The target is a homeodomain phBC6A51-type domain-containing protein from Methanosarcina.

Target sequence: MENFKWTPLKYRAAFLLATELKKYYEIADMLGVTVQTLWNWRQNKEFSREVKRISDAETRAWLKSRARF

Starting nanobody, numbered sequentially along the chain: EVQLVESGGGLVQAGGFLRLSCELRGSTLRPGLSAWFRQAPGKEREFVAGMLANALYEEFVKGRFTISRDNAKSTVYLQMSSLKPEDTAIYFCARRLFRYRGGPVEKIDYWGRGTQVTVSS

Backbone model:
Amino acid sequence: MENFKWTPLKYRAAFLLATELKKYYEIADMLGVTVQTLWNWRQNKEFSREVKRISDAETRAWLKSRARF
Amino acid sequence: EVQLVESGGGLVQAGGFLRLSCELRGSTLRPGLSAWFRQAPGKEREFVAGMLANALYEEFVKGRFTISRDNAKSTVYLQMSSLKPEDTAIYFCARRLFRYRGGPVEKIDYWGRGTQVTVSS
Repeated sequence: MENFKWTPLKYRAAFLLATELKKYYEIADMLGVTVQTLWNWRQNKEFSREVKRISDAETRAWLKSRARF
Repeated sequence: EVQLVESGGGLVQAGGFLRLSCELRGSTLRPGLSAWFRQAPGKEREFVAGMLANALYEEFVKGRFTISRDNAKSTVYLQMSSLKPEDTAIYFCARRLFRYRGGPVEKIDYWGRGTQVTVSS
């Protein structure tokens, strides 16, 4: 069984997916991959965990800014 | 003109159900983060649930409320179940929109007017 391997491309993909700054097809185009490739990465537990971590962090950061203002 | 329109509030008995909706109108900007807050009389506005790539819930409502969205309708929902009198509040929708003008993306936050939820004993 292959060990999961992070790459700079996967990190960038996880960030873009987590923040939803771009749609799936836009992310695929920006990164030079297919939408299917992004879906395949989304099936990996390590990748999905990173997407969740970033998504939750973004939400919490937003809440802090609202609480202070 | 950009508006967030909440609906689905009302009077309900304890143990009941409600589904709140928040529709984005008057904008071609893409919504990103969406969240529900609530404010009971005499209390501070508090976070209830948020949705970006994943849902995040405040501890007191996890398990009873579910946030979801329908991007085709530019709408975010709050499904409320097992309602209690202490859930009585005005529920507000807040959404972050993105604007692209050739430079860094701009993030603009909008708030709805709120919808009243009243849970009777």

Every structure and every effect on binding described here comes from computation, not from experiment.

As a variant of the starting design, our first baseline, the candidate F98R is predicted to be an about equally effective binder. In the binder's CDR3, F98 packs against target L21. Arginine keeps that contact and adds hydrogen bonds to the backbone of target T19 and E20, while binder V105 also reaches L21. However, binder Y100 loses its hydrogen bond to the L21 backbone, and binder F37 loses contact with target W62. Gains and losses seem to cancel, and the baseline stays.

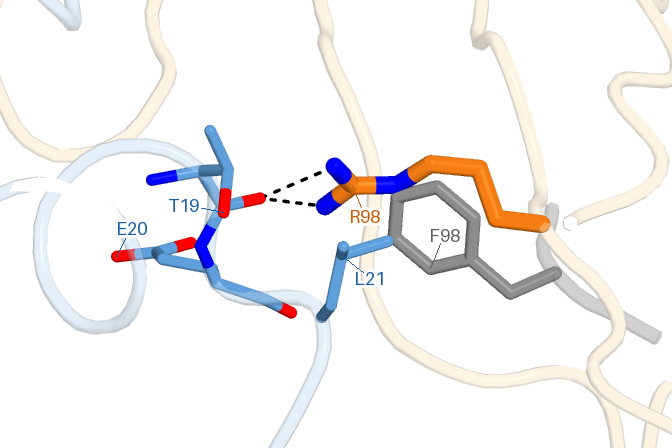
F98R beside target T19, E20 and L21, with the old side chain in gray, the new one in orange and target residues in blue. Each close-up shows one of several predicted models, with close polar atoms joined by dashes; the discussion ignores those that don't recur across predictions.

The predicted effect of L56H is strongly affinity-reducing. Binder L56, in CDR2, lies against T59 and R60 on a target helix. With histidine there, no reliable binding arrangement emerges, so there are no new contacts to compare. One possibility is that a flat, rigid ring fits this surface less well than leucine's aliphatic branches. We keep L56.

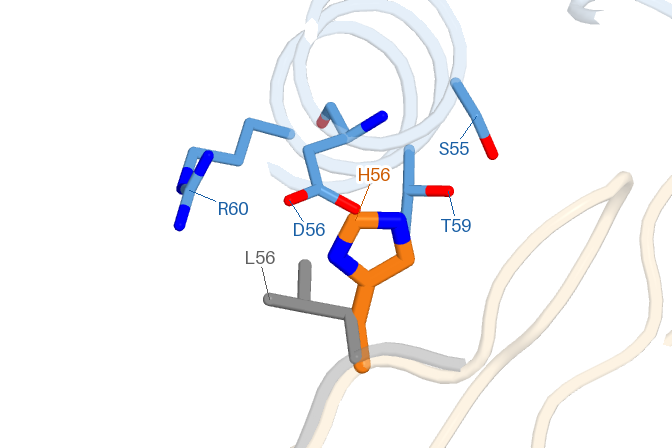
L56H, laid onto the earlier design's pose, with target S55, D56, T59 and R60.

Predicted binding after L33P is reduced. Binder L33, in CDR1, touches both T59 and W62 of the target, whereas proline retains only W62. Binder A55 gains a backbone hydrogen bond to target K52, but the contact of binder F37 with W62 and the bond from binder Y100 to the target L21 backbone both disappear. Proline is shorter and constrains the backbone, so it probably cannot span the same surface. The mutation is dropped.

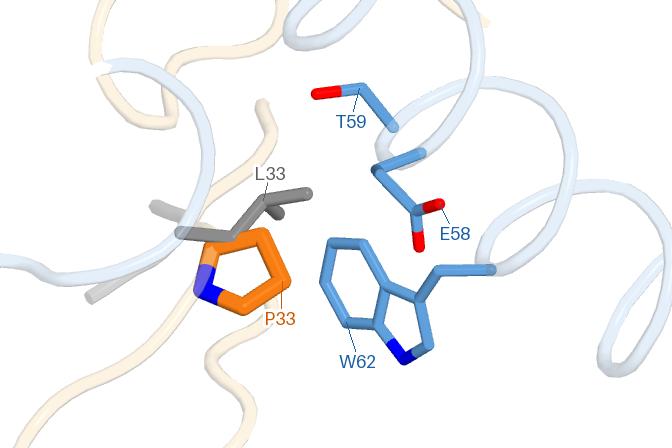
L33P with target E58, T59 and W62.

Next comes the binder carrying L52I, which is predicted to underperform the baseline by a wide margin. Binder L52, in CDR2, nestles against target A18, T19, E20 and E58, but the isoleucine candidate cannot be placed on the target with confidence. The two side chains are equal in size and similarly hydrophobic, yet isoleucine branches one carbon closer to the backbone. Shape therefore seems to matter here, and leucine stays.

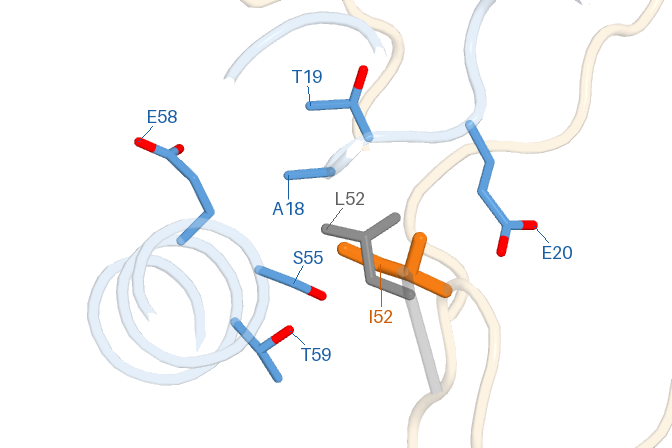
L52I among target A18, T19, E20, S55, E58 and T59.

Against the target, the F98Y candidate is expected to perform far worse than the baseline. Phenylalanine rests on target L21, and adding a single hydroxyl leaves the complex without a dependable pose. Polarity alone is an unlikely cause, since arginine is tolerated at this position. A rigid ring may have nowhere to put the extra group, whereas a flexible chain can bend toward a partner. The baseline is unchanged.

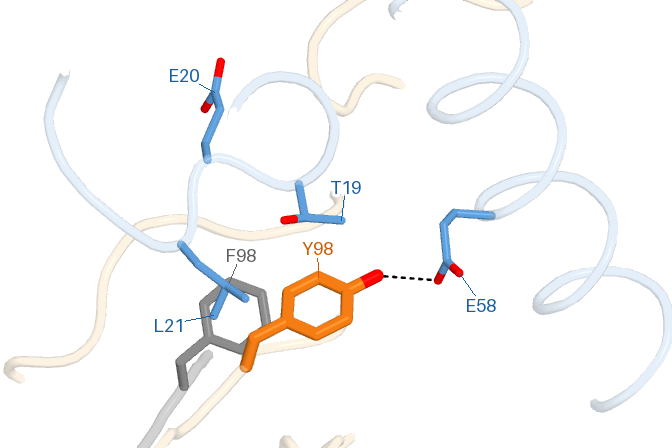
F98Y with target T19, E20, L21 and E58.

The model suggests that L33R leaves affinity much lower than before. The original leucine covers target T59 and W62, while the arginine candidate yields no trustworthy complex. A long, charged side chain is plausibly hard to accommodate against a methyl group and an indole ring. Together with the proline result, this points to a need for a medium-sized nonpolar residue, and L33 remains.

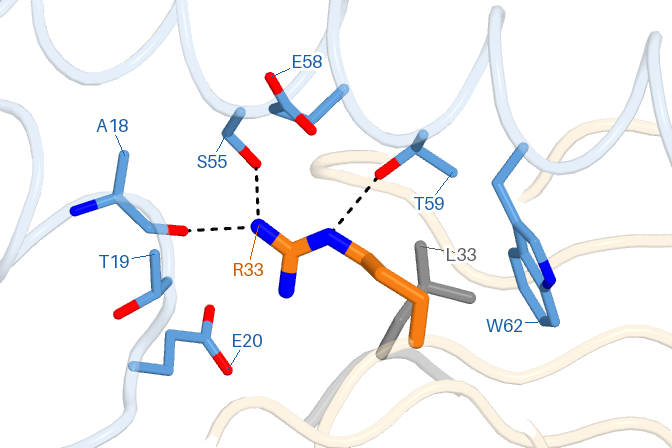
L33R with target A18, T19, E20, S55, E58, T59 and W62.

Compared with the baseline, F98L is predicted to be a stronger binder. Leucine packs against target L21 just as phenylalanine does, and binder A53 picks up a contact with target E20. These small differences do not fully explain the gain. A smaller, more adaptable side chain may let the neighboring loops settle more closely, which would also fit the tolerance for arginine and the trouble with tyrosine. F98L is carried forward into the baseline.

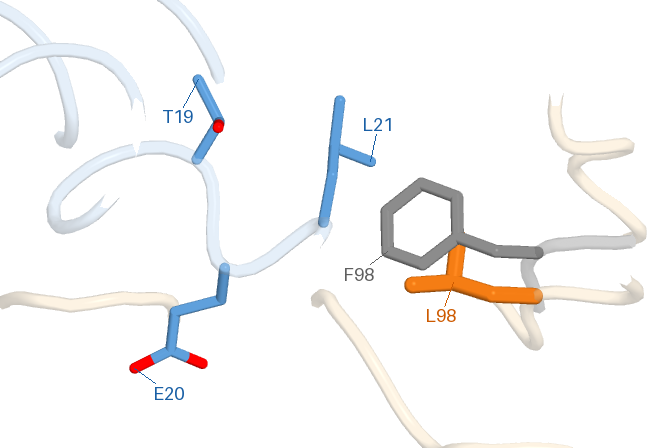
F98L beside target T19, E20 and L21.

For L52I, now made on the baseline containing L98, the computed effect is sharply affinity-reducing. Binder L52 here contacts target T19, E20 and E58, and with isoleucine the binding geometry is again unresolved. Seeing the same result in two backgrounds supports the inference that this site is sensitive to where the side chain branches. L52 is retained.

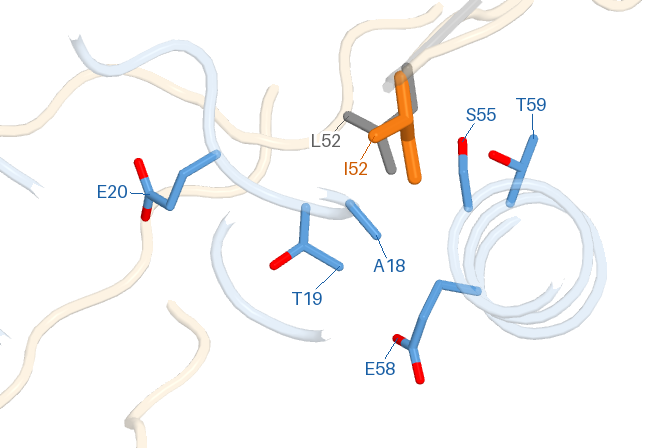
L52I in the L98 background, with target A18, T19, E20, S55, E58 and T59.

Modelled binding after L56F is greatly reduced. In place of leucine's packing on target T59 and R60, we get no convincing bound structure. Phenylalanine is thoroughly hydrophobic, so polarity cannot account for both this result and the one with histidine. What the two share is a rigid aromatic ring, which may be the wrong shape for this stretch of helix. We stay with L56.

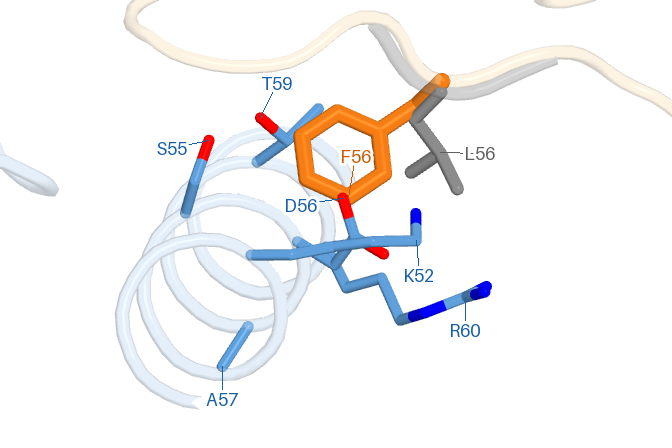
L56F, laid onto the earlier design's pose, with target K52, S55, D56, A57, T59 and R60.

The candidate carrying N54F outperforms the baseline in predicted binding. Binder N54, in CDR2, touches target K52 and makes a backbone hydrogen bond to target S55. Phenylalanine preserves both and extends the packing to target V51 and S55. Elsewhere, binder R96 gains a salt bridge with target E58. The ring probably helps by covering valine and the hydrocarbon part of lysine, while the backbone bond needs no particular side chain. N54F joins F98L in the baseline.

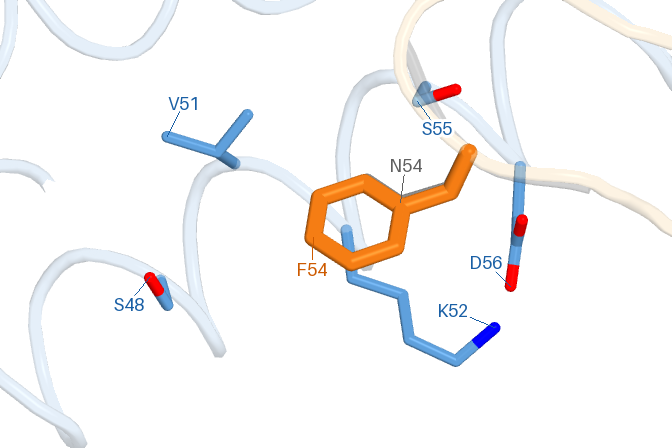
N54F with target S48, V51, K52, S55 and D56.

The R30E candidate is predicted to perform much worse against the target than the baseline. By this stage binder R30, in CDR1, hydrogen-bonds to the backbone of target L21, packs along K22 and K23, and forms a salt bridge with E26. Glutamate holds no lasting contact: it cannot donate that hydrogen bond and would be expected to repel E26. Binder L52 shifts toward target A18 and L21, and target E20 loses its contacts with binder L52 and A53 and its salt bridge with binder R69. Arginine stays.

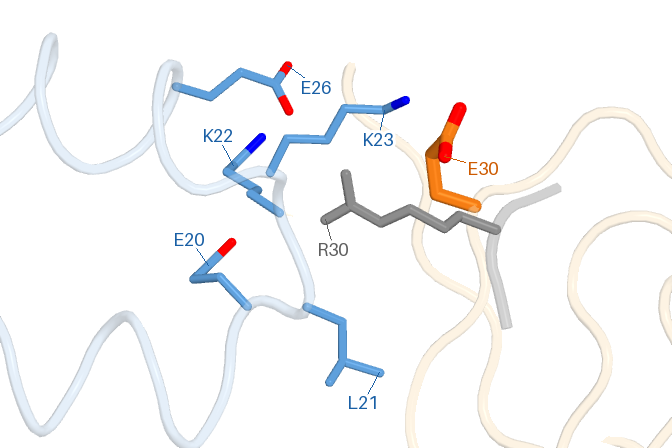
R30E with target E20, L21, K22, K23 and E26.

According to the model, D109S leaves affinity about where it was. Binder D109, in CDR3, both hydrogen-bonds to target W62 and packs against it. Serine keeps the bond but gives up the packing, and the contacts of binder A53 with target E20 and binder V105 with target L21 also lapse. The hydrogen bond may matter more here than the negative charge. With no clear gain, the baseline keeps D109.

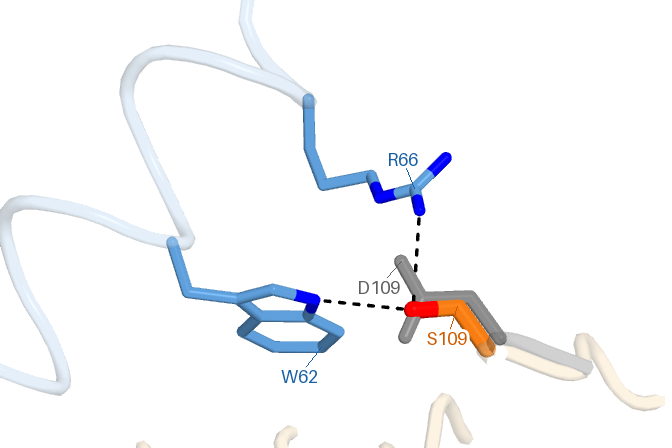
D109S beside target W62 and R66.

As a variant of the baseline, L52S is predicted to be a far weaker binder. Serine trades leucine's packing on target T19, E20 and E58 for hydrogen bonds to target S55 and the A18 backbone. Binder L33 gains contact with E58, but binder R96 loses its salt bridge to that residue, binder A53 leaves target E20, and binder F37 leaves target W62. The new bonds apparently cannot replace a well-fitted nonpolar side chain. Given the isoleucine results, both bulk and shape seem to count, and the mutation is discarded.

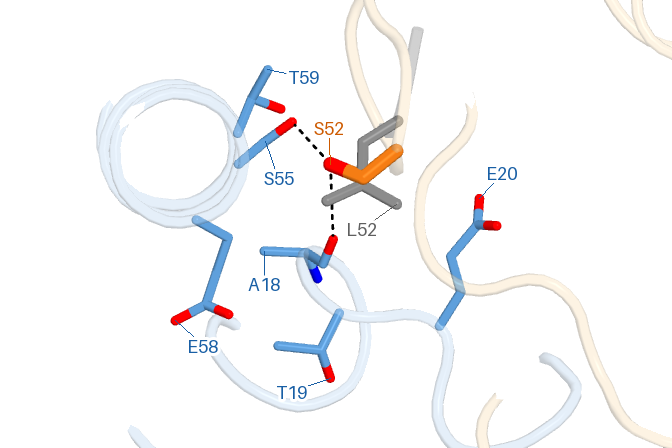
L52S among target A18, T19, E20, S55, E58 and T59.

The computed effect of A53L is heavily affinity-reducing. Binder A53, in CDR2, touches target A18 and E20 and makes a backbone hydrogen bond to target S55. Leucine keeps all of these, but binder F54 stops packing on S55, and binder Y100 loses its bond to the target L21 backbone. Those changes only partly explain so large a drop. The extra bulk may push nearby residues out of position, and we keep alanine.

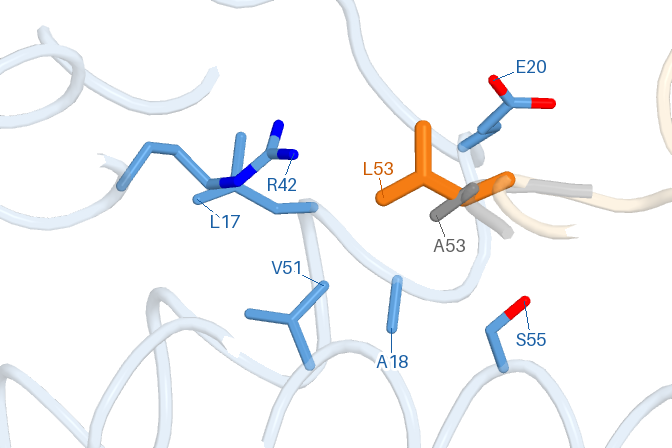
A53L with target L17, A18, E20, R42, V51 and S55.

Predicted binding after A53R is substantially reduced. Arginine retains alanine's contact with target A18 and its backbone bond to target S55, and adds a hydrogen bond to the target L17 backbone. Binder L52 gains contacts with target A18 and L21. However, target E20 loses its packing with binder positions 52 and 53 and its salt bridge with binder R69, while binder R30 comes off target K23. Since a nonpolar and a charged replacement both fare poorly, size is the likely problem. A53 remains.

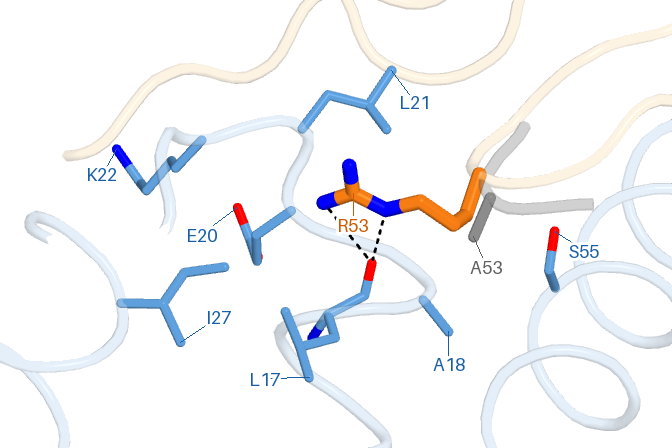
A53R with target L17, A18, E20, L21, K22, I27 and S55.

With A35Y, the binder is predicted to fall far short of the baseline. Binder A35, in CDR1, sits directly against target W62, and the tyrosine candidate gives no credible docking arrangement. Binder L33, F37, A94, R96 and D109 also surround that tryptophan, so a large ring at position 35 probably takes up space that W62 needs. The mutation is not kept.

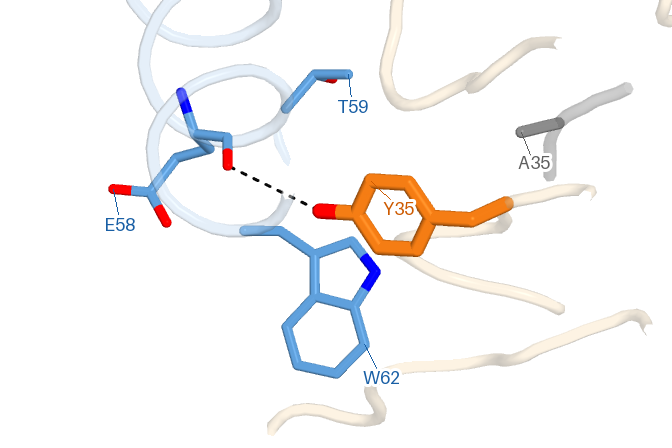
A35Y with target E58, T59 and W62.

The best design overall carries F98L and N54F. It is predicted to bind far better than the starting nanobody, with moderate confidence in the modelled interface.

Final sequence: EVQLVESGGGLVQAGGFLRLSCELRGSTLRPGLSAWFRQAPGKEREFVAGMLAFALYEEFVKGRFTISRDNAKSTVYLQMSSLKPEDTAIYFCARRLLRYRGGPVEKIDYWGRGTQVTVSS

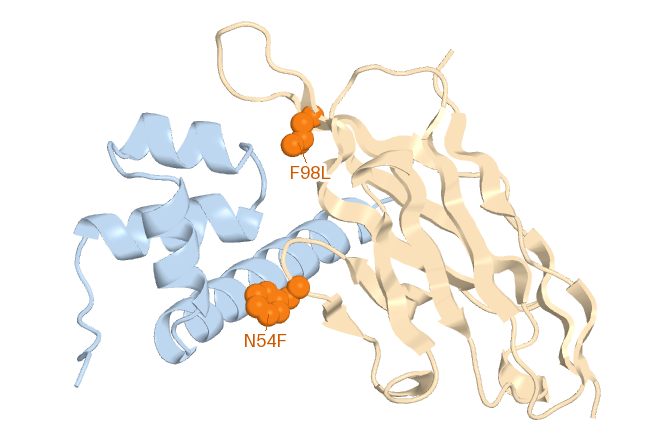
The whole final complex, with the target in pale blue, the binder in pale orange and the side chains that differ from the start as orange spheres.

The predictions favor a binder that grips two parts of this target. On the helix running through V51 to L63, target W62 is enclosed by binder L33, A35, F37, A94 and R96, with a hydrogen bond from position 109, where aspartate and serine serve about equally. Binder F37 and F47 cover target L63, though neither was varied. Leucine is preferred at binder positions 33 and 56, flanking target T59, and phenylalanine at 54, over target V51 and K52.

Around target A18 to E26, the predictions favor leucine at binder position 52, a small residue at 53, leucine at 98 against target L21, and arginine at 30 to reach target E26. Salt bridges from binder R69 to target E20, and from binder R96 and K107 to target E58, complete the modelled interface, although those binder positions are also untested.

The changes to avoid are bulk at binder positions 35 and 53, aromatic rings at 56, tyrosine at 98, proline or arginine at 33, isoleucine or serine at 52, and a negative charge at 30. Above all, the predictions favor closely fitted packing, and an added hydrogen bond does not make up for disturbing it.